# Side chain changes in a minibinder for a DUF1801 protein

The target, a DUF1801 domain-containing protein from Alteromonadales: MTNTHLLTASWDHYPSAAKAYLLALTQLIYEVASEQQFGEVAASLKWGQVSFTVKGGSSVRLDWTINAPEQVALYFICHTRLVDTFKQLYGEQLILQGNRAIILPLTQPIPINILRHSIKLTFSYQRIKHLPLLGC

The starting 81-residue minibinder: SSFFSDEDFEDLIEDFVEVMKNRGRAYSRAELRKMGKEGLEELYEEGLADGLSEEELKALVDYYVDLFVEVVLERQRKLFQ

In silico complex, binder last:
């Protein structure tokens, strides 16, 4: 049993649609890490949220909250400016919150290709952090 | 510009406060200290990769962990009164 399974059990008390969406995002994270050969995904709690990272990358956190019940979010470390890069690349196609989050309404399908690229950038962070617009 | 600015710290605080508001709960001093140490470990590792000294990074992380705890305790007091 991976550490991920134990951590995502904390979502069991969320609405079923939210939990399903978060699990689909989790699967997408692991798929990107495998396909891009980033190595083992490390899952943990950071700031009270389920967090995923790889060696040489930055982390992404996934959550749902009671006061924003119709959506889930991917959270990124603010000082990386990853969300600023996502805004430049995909700002017309994503709901973004400040320098910290991609917001995903539960009524909309996962934007698969955009999120695959966002996860790839996040997990590449240490290699690309000094490049303008993270190399994009 | 700088490795980790006061503005970066303010963004971290607002991020944590927003999550705390959305979860509807407050945290003890001990919980916040643990969260700060765990969360800022990534900053320490990033600084090492950038060539900053361990001494400077330890001091920086210790400073921001202490500051995180005190700032959040004050913010949550206002939120949950």
């Amino acid at each position: 049993m991976t550490n991920t399974h134990l951590l995502t059990a904390s979502w069991d008390h969320y609405p079923s649609a939210a939990k399903a969406y978060l699990l689909a995002l989790t699967q997408l994270i692991y798929e990107v890490a495998s396909e891009q050969q980033f190595g083992e995904v490390a899952a943990s709690l950071k700031w009270g949220q389920v967090s995923f990272t790889v060696k040489g990358g930055s982390s992404v956190r996934l959550d749902w909250t009671i006061n924003a019940p119709e959506q889930v979010a991917l959270y990124f470390i603010c000082h990386t400016r990853l969300v600023d890069t996502f805004k430049q690349l995909y700002g017309e196609q994503l709901i973004l919150q400040g320098n910290r989050a991609i917001i995903l309404p539960l009524t909309q399908p996962i934007p698969i290709n955009i999120l695959r690229h966002s996860i790839k950038l996040t997990f590449s962070y240490q290699r690309i952090k000094h490049l303008p617009l993270l190399g994009c | 510009s700088s490795f980790f600015s006061d503005e970066d710290f303010e963004d971290l605080i607002e991020d944590f406060v927003e999550v705390m508001k959305n979860r509807g709960r407050a945290y003890s001093r001990a919980e916040l200290r643990k969260m700060g140490k765990e969360g800022l470990e990534e900053l320490y590792e990033e600084g090492l990769a950038d060539g900053l000294s361990e001494e400077e990074l330890k001091a920086l992380v210790d400073y921001y962990v202490d500051l995180f705890v005190e700032v959040v305790l004050e913010r949550q007091r206002k939120l949950f009164q």

Binder helices 1 and 2 lie against a target surface that includes W47 on a loop, K46, R61 and R100 on strands, and C78, H79 and Y125 on helices. All structures here are models, and every effect on binding is computed rather than measured. Each step is compared with the template, meaning the best design so far.

## Helices 2 and 3

Step 1 makes F68K in helix 3, and predicted binding is reduced. The phenylalanine rests against target W47, whereas lysine finds no lasting partner. A flexible, charged side chain is probably a poor substitute for the ring, against either the tryptophan or the binder's own helices.

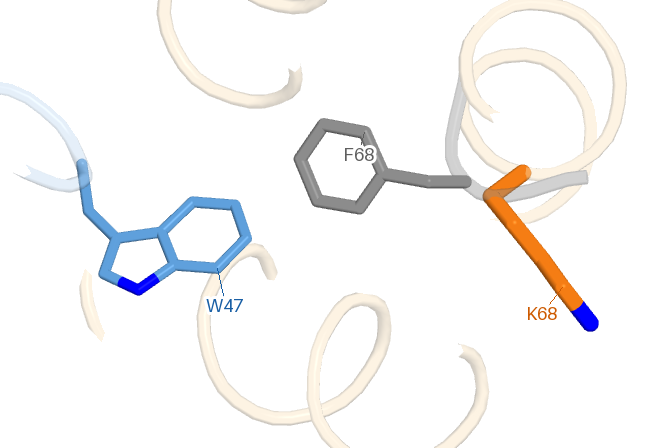
F68K beside target W47, with the old side chain in gray, the new one in orange and target residues in blue. Each close-up shows one of several predicted models, with close polar atoms joined by dashes; the description keeps to bonds found in a majority of the models.

Step 2, E42D in helix 2, is predicted to bind better. The glutamate hydrogen-bonds to target S58 and S59 and leans on I77. Aspartate keeps S59 and I77 and adds a salt bridge to target K46, suggesting that the shorter acid places its charge better. D42 joins the template.

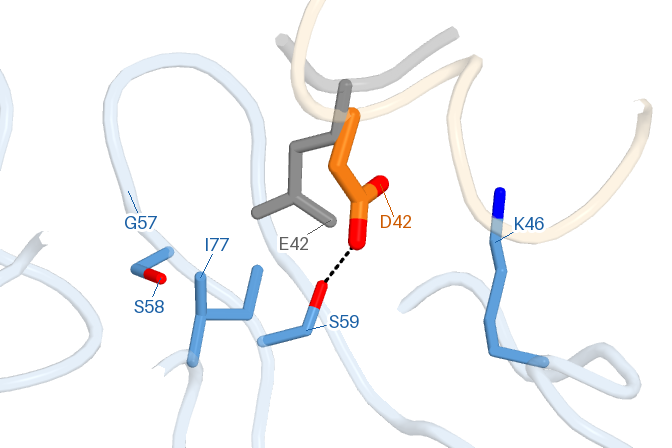
E42D with target K46, S58, S59 and I77.

Step 3 tries F68V, which the calculation disfavors. Valine is hydrophobic, but it too loses the contact with target W47. Taken with the lysine result, this suggests that the size or shape of the ring matters, so F68 stays.

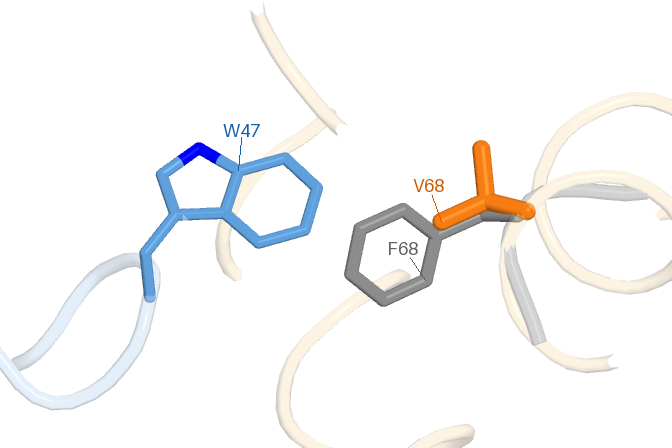
F68V beside target W47.

In step 4, A49F in helix 2 is predicted to destabilize the complex. The alanine only grazes target Q126, and phenylalanine makes no consistent target contact. The binder shifts, and its F4 comes away from target H79. The added bulk may be hard to accommodate, and it is not kept.

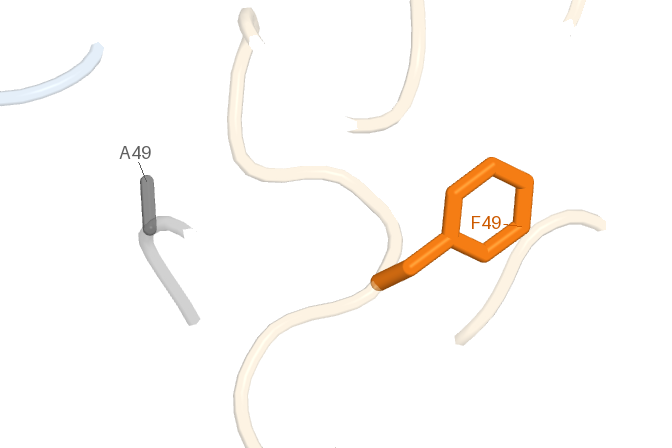
A49F, with the old binder overlaid on the new pose and no target residue near enough to draw.

## The far end of helix 1

Step 5 introduces N22D, and predicted binding is improved. Both residues sit against target T65 and hydrogen-bond to N67 through their backbone, so the local contacts explain little. Nearby, binder D15, V19 and R23 gain contacts with target W47, while L40 loses its own. Helix 1 may settle better around the tryptophan. D22 is carried forward.

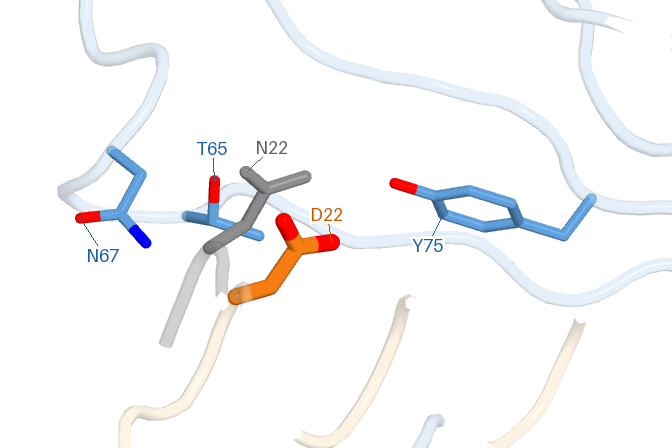
N22D with target T65, N67 and Y75.

## The acidic faces of helices 1 and 2

Step 6 pairs D42S with E45Q and is predicted to bind far worse. Serine gives up the aspartate's salt bridge to target K46 and its contacts with S59 and I77. Binder E45 only brushes target Q126, and glutamine has no stable partner. Losing D42 looks the likelier cause, but the pair cannot be separated. Both are dropped.

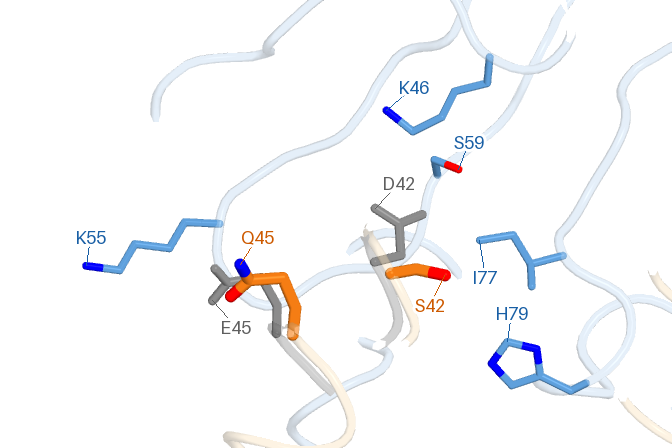
D42S and E45Q with target K46, K55, S59, I77 and H79.

With D15E in step 7, predicted binding is sharply reduced. This helix 1 aspartate forms salt bridges with target R61 and R100, hydrogen-bonds to W47 and touches C78. Glutamate still reaches R61, W47 and C78, but loses the R100 bridge and the hydrogen bond. One extra methylene apparently carries the charge out of position between the arginines.

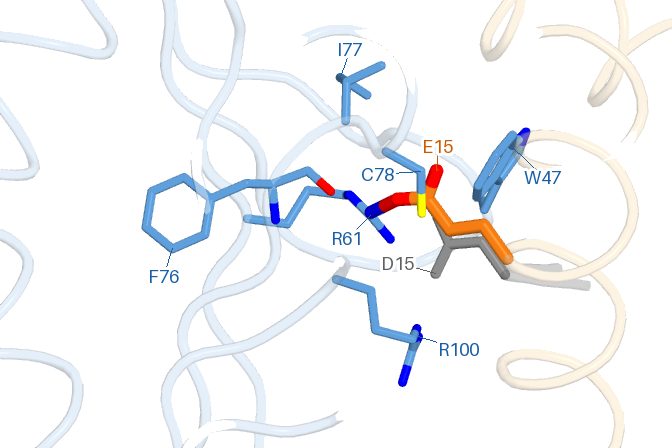
D15E among target W47, R61, C78 and R100.

Step 8 shortens a helix 2 acid with E46D, a change the calculation disfavors. The glutamate hydrogen-bonds to target H79 and lies along H79, Y125 and Q126. Aspartate hydrogen-bonds to H79 and Q126 but loses that packing. The longer side chain seems useful for the surface it covers, and E46 stays.

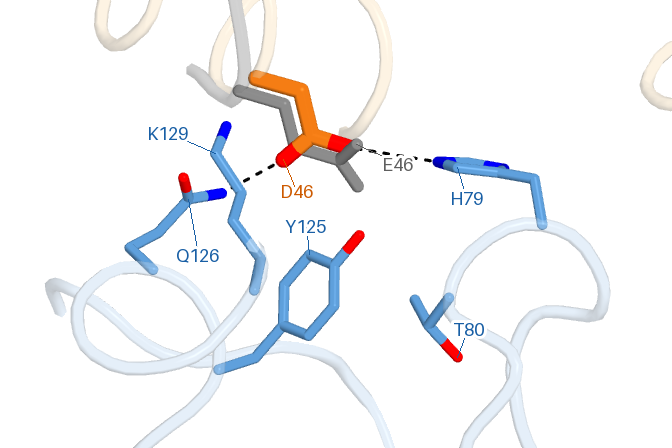
E46D with target H79, Y125, Q126 and K129.

## Around target C78 and W47

Step 9 combines D11L in helix 1 with M35A in helix 2, and is predicted to stabilize the complex. Leucine keeps the contact with target C78 but gives up the aspartate's salt bridge to R81 and hydrogen bond to N99. At position 35, methionine packing against target W47 gives way to a backbone hydrogen bond. Binder E38 gains contacts with target K46 and the W47 backbone, while binder F68 leaves W47.

Leucine may suit the nonpolar cysteine, and alanine may let the loop come closer, but neither is tested alone. Both enter the template.

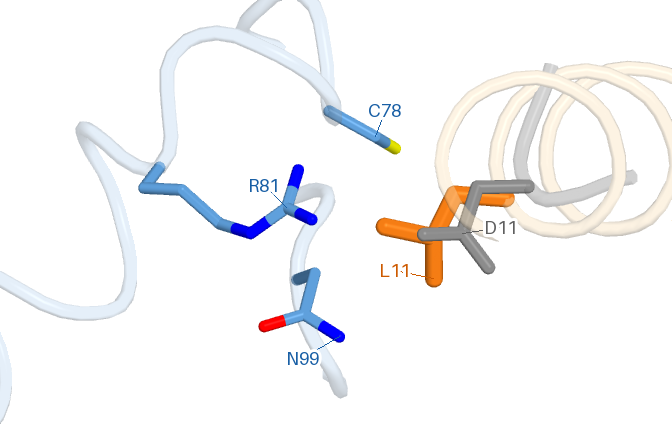
D11L with target C78, R81 and N99.

## The R100 and H79 sides of the site

For step 10, E18Q with E46A, predicted binding is reduced. Glutamine at 18 in helix 1 rests on target R100 as the glutamate does, though without the complementary charge. Alanine at 46 retains a backbone hydrogen bond to target K129 but loses H79, Y125 and Q126. Either change could contribute, and neither is kept.

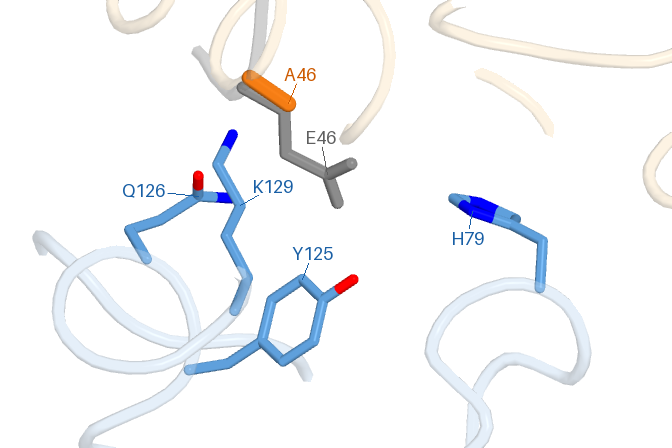
E46A with target H79, Y125, Q126 and K129.

Step 11 makes V19T in helix 1 and G24N in the following loop, and is predicted to bind worse. Threonine keeps the valine's contact with target W47 and adds a hydrogen bond to R100. Asparagine just reaches target N67, where glycine has no regular contact. The extra contacts evidently do not pay for the pair.

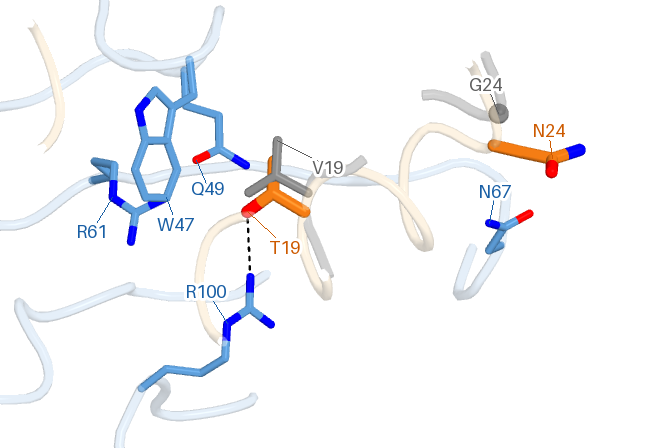
V19T and G24N with target W47, Q49, R61, N67 and R100.

The calculation disfavors step 12, R23K with E46A. The arginine in helix 1 hydrogen-bonds to the backbone of target W47, whereas lysine only skims W47, G48 and D63. Alanine again loses target H79, Y125 and Q126. With losses at both positions, the cost of R23K itself is uncertain.

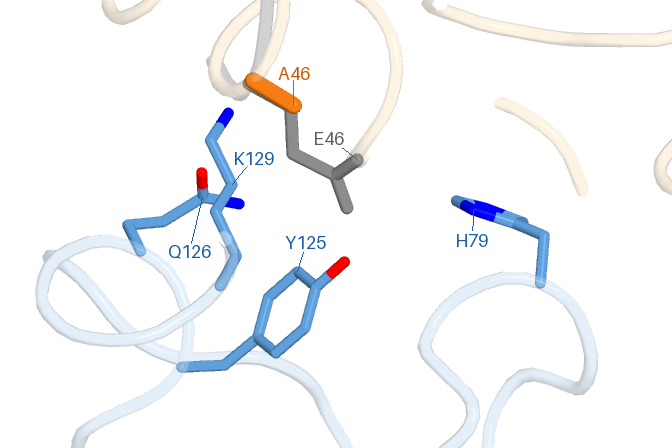
E46A beside target H79, Y125, Q126 and K129.

Step 13 brings E7R and F16Y into helix 1, and predicted binding is reduced. The glutamate lightly touches target R81, while arginine has no persistent contact. Tyrosine lies against target W47 as phenylalanine does. Charge repulsion or an awkwardly placed hydroxyl could be responsible, but the contacts do not settle it.

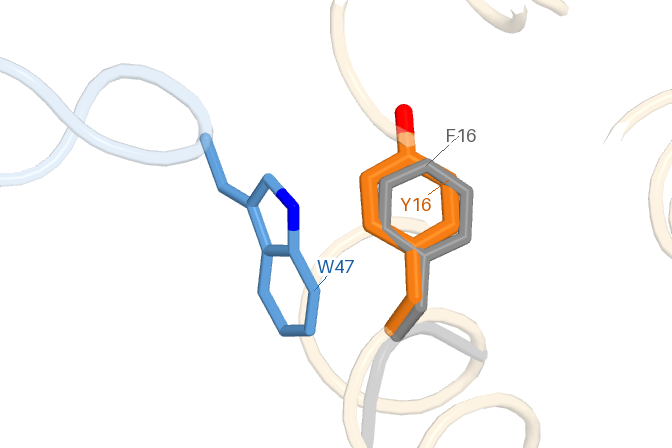
F16Y against target W47.

Step 14 tests E46A alone, and it is predicted to destabilize the complex. The hydrogen bond to target H79 and the packing on H79 and Y125 disappear, leaving only glancing contact with Q126 and K129. This change is therefore costly without any partner, consistent with a need for glutamate's reach.

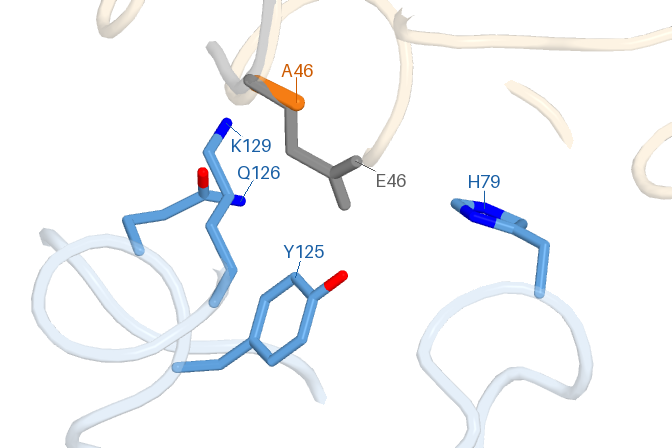
E46A alone, with target H79, Y125, Q126 and K129.

V19T on its own, step 15, is predicted to bind much worse. Threonine again touches target W47 and hydrogen-bonds to R100. Since it is about the size of valine, the likely problem is a hydroxyl where a methyl group suits the tryptophan better. The contacts do not explain why the penalty is milder alongside G24N.

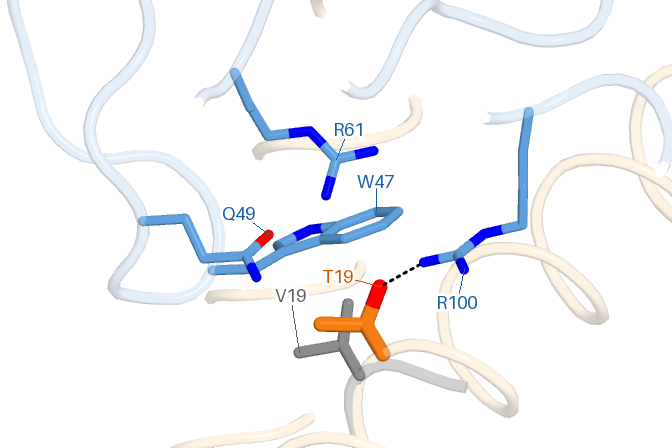
V19T with target W47, Q49, R61 and R100.

In step 16, G24N with E46A, predicted binding is reduced. Neither glycine nor asparagine at 24 holds a target contact, and alanine at 46 again loses target H79 and Y125. The result resembles E46A alone, so it says little about G24N. The template is unchanged.

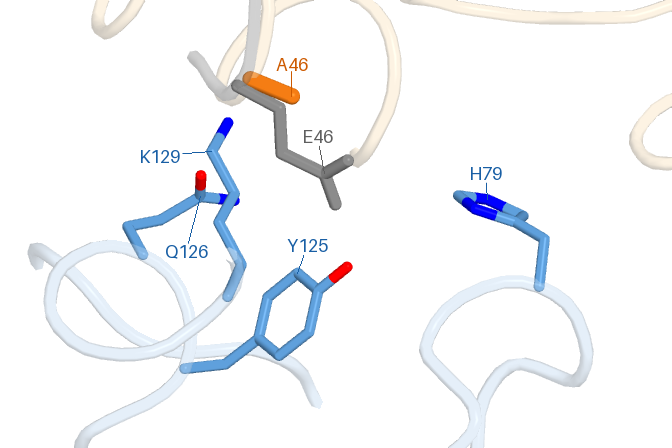
E46A near target H79, Y125, Q126 and K129.

## Against target K46 and W47

Step 17 reverses a helix 2 charge with E38K and is strongly disfavored by the calculation. The glutamate packs against target K46 and W47 and makes hydrogen bonds to both that involve backbone atoms. With lysine, the model cannot place the binder reliably. Repulsion from target K46 is plausible, though no specific new contact can be trusted.

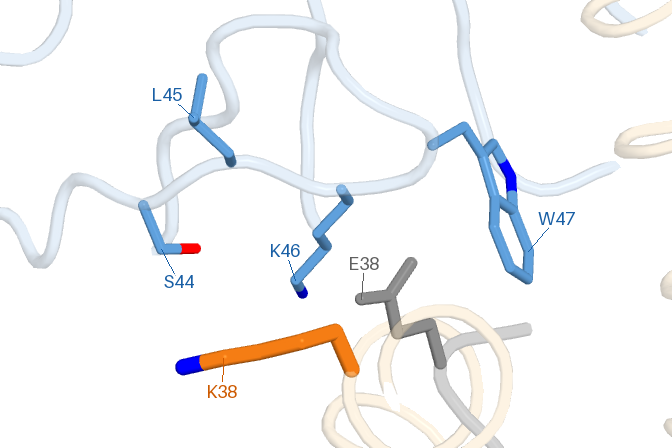
E38K with target S44, L45, K46 and W47.

Step 18 is L12M in helix 1, and predicted binding is essentially unchanged. Both side chains nestle against target W47, so this position appears to accept a similarly sized hydrophobic residue. The template keeps leucine.

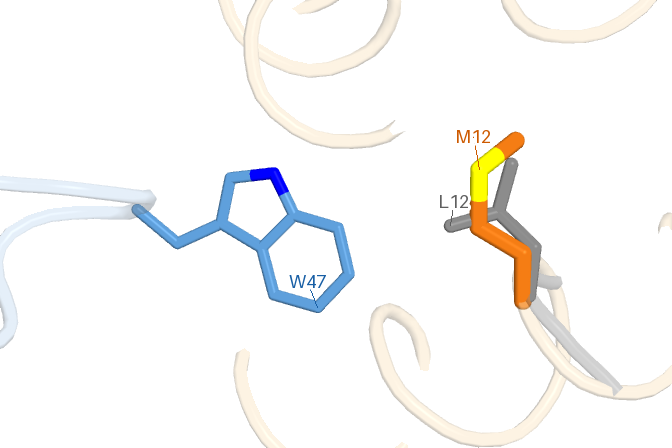
L12M against target W47.

With F16V in step 19, the design is predicted to bind far worse. Valine still touches target W47, but binder R23 loses its hydrogen bond to that residue's backbone, and binder E46 loses target H79. The large ring may help seat both helices, so F16 stays.

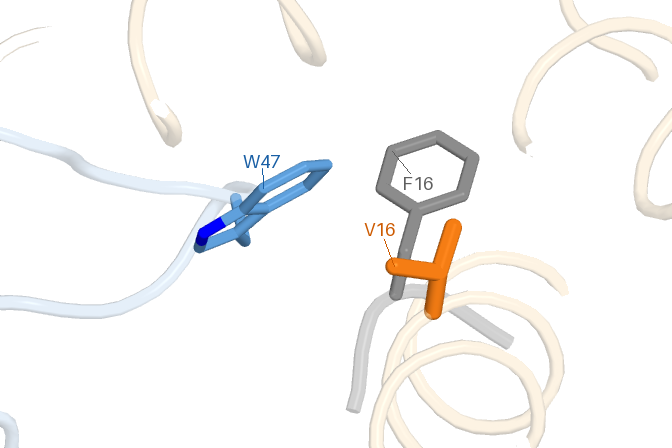
F16V beside target W47, with the old binder overlaid on the new pose.

## The complex as a whole

The best design is the template from step 9, carrying D11L, N22D, M35A and E42D: SSFFSDEDFELLIEDFVEVMKDRGRAYSRAELRKAGKEGLEDLYEEGLADGLSEEELKALVDYYVDLFVEVVLERQRKLFQ

It is predicted to bind far better than the starting design, with a confidently modeled interface.

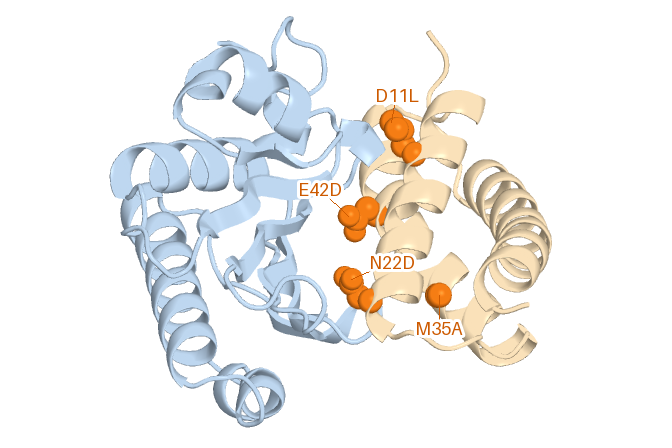
The final complex, with the target in pale blue, the binder in pale orange and side chains that differ from the start as orange spheres.

The predictions favor a nonpolar cradle for target W47: phenylalanine at binder position 16, valine at 19, and leucine or methionine at 12. Binder R23 adds a hydrogen bond to the tryptophan's backbone. F68 is preferred to lysine or valine where tested, although it no longer touches W47 in the final model.

Around this cradle, the predictions favor binder acids of particular lengths. D15 bridges target R61 and R100, E38 lies against K46 and W47, and E46 spans H79, Y125 and Q126. Aspartate is also preferred at 22 and 42, though the final model shows them only packing on target T65 and I77, respectively. L11 against target C78 and the small A35 are supported only as a pair.

The calculations argue against lengthening D15, shortening E46, shrinking F16, putting a hydroxyl at 19, placing lysine at 38 or adding a bulky ring at 49.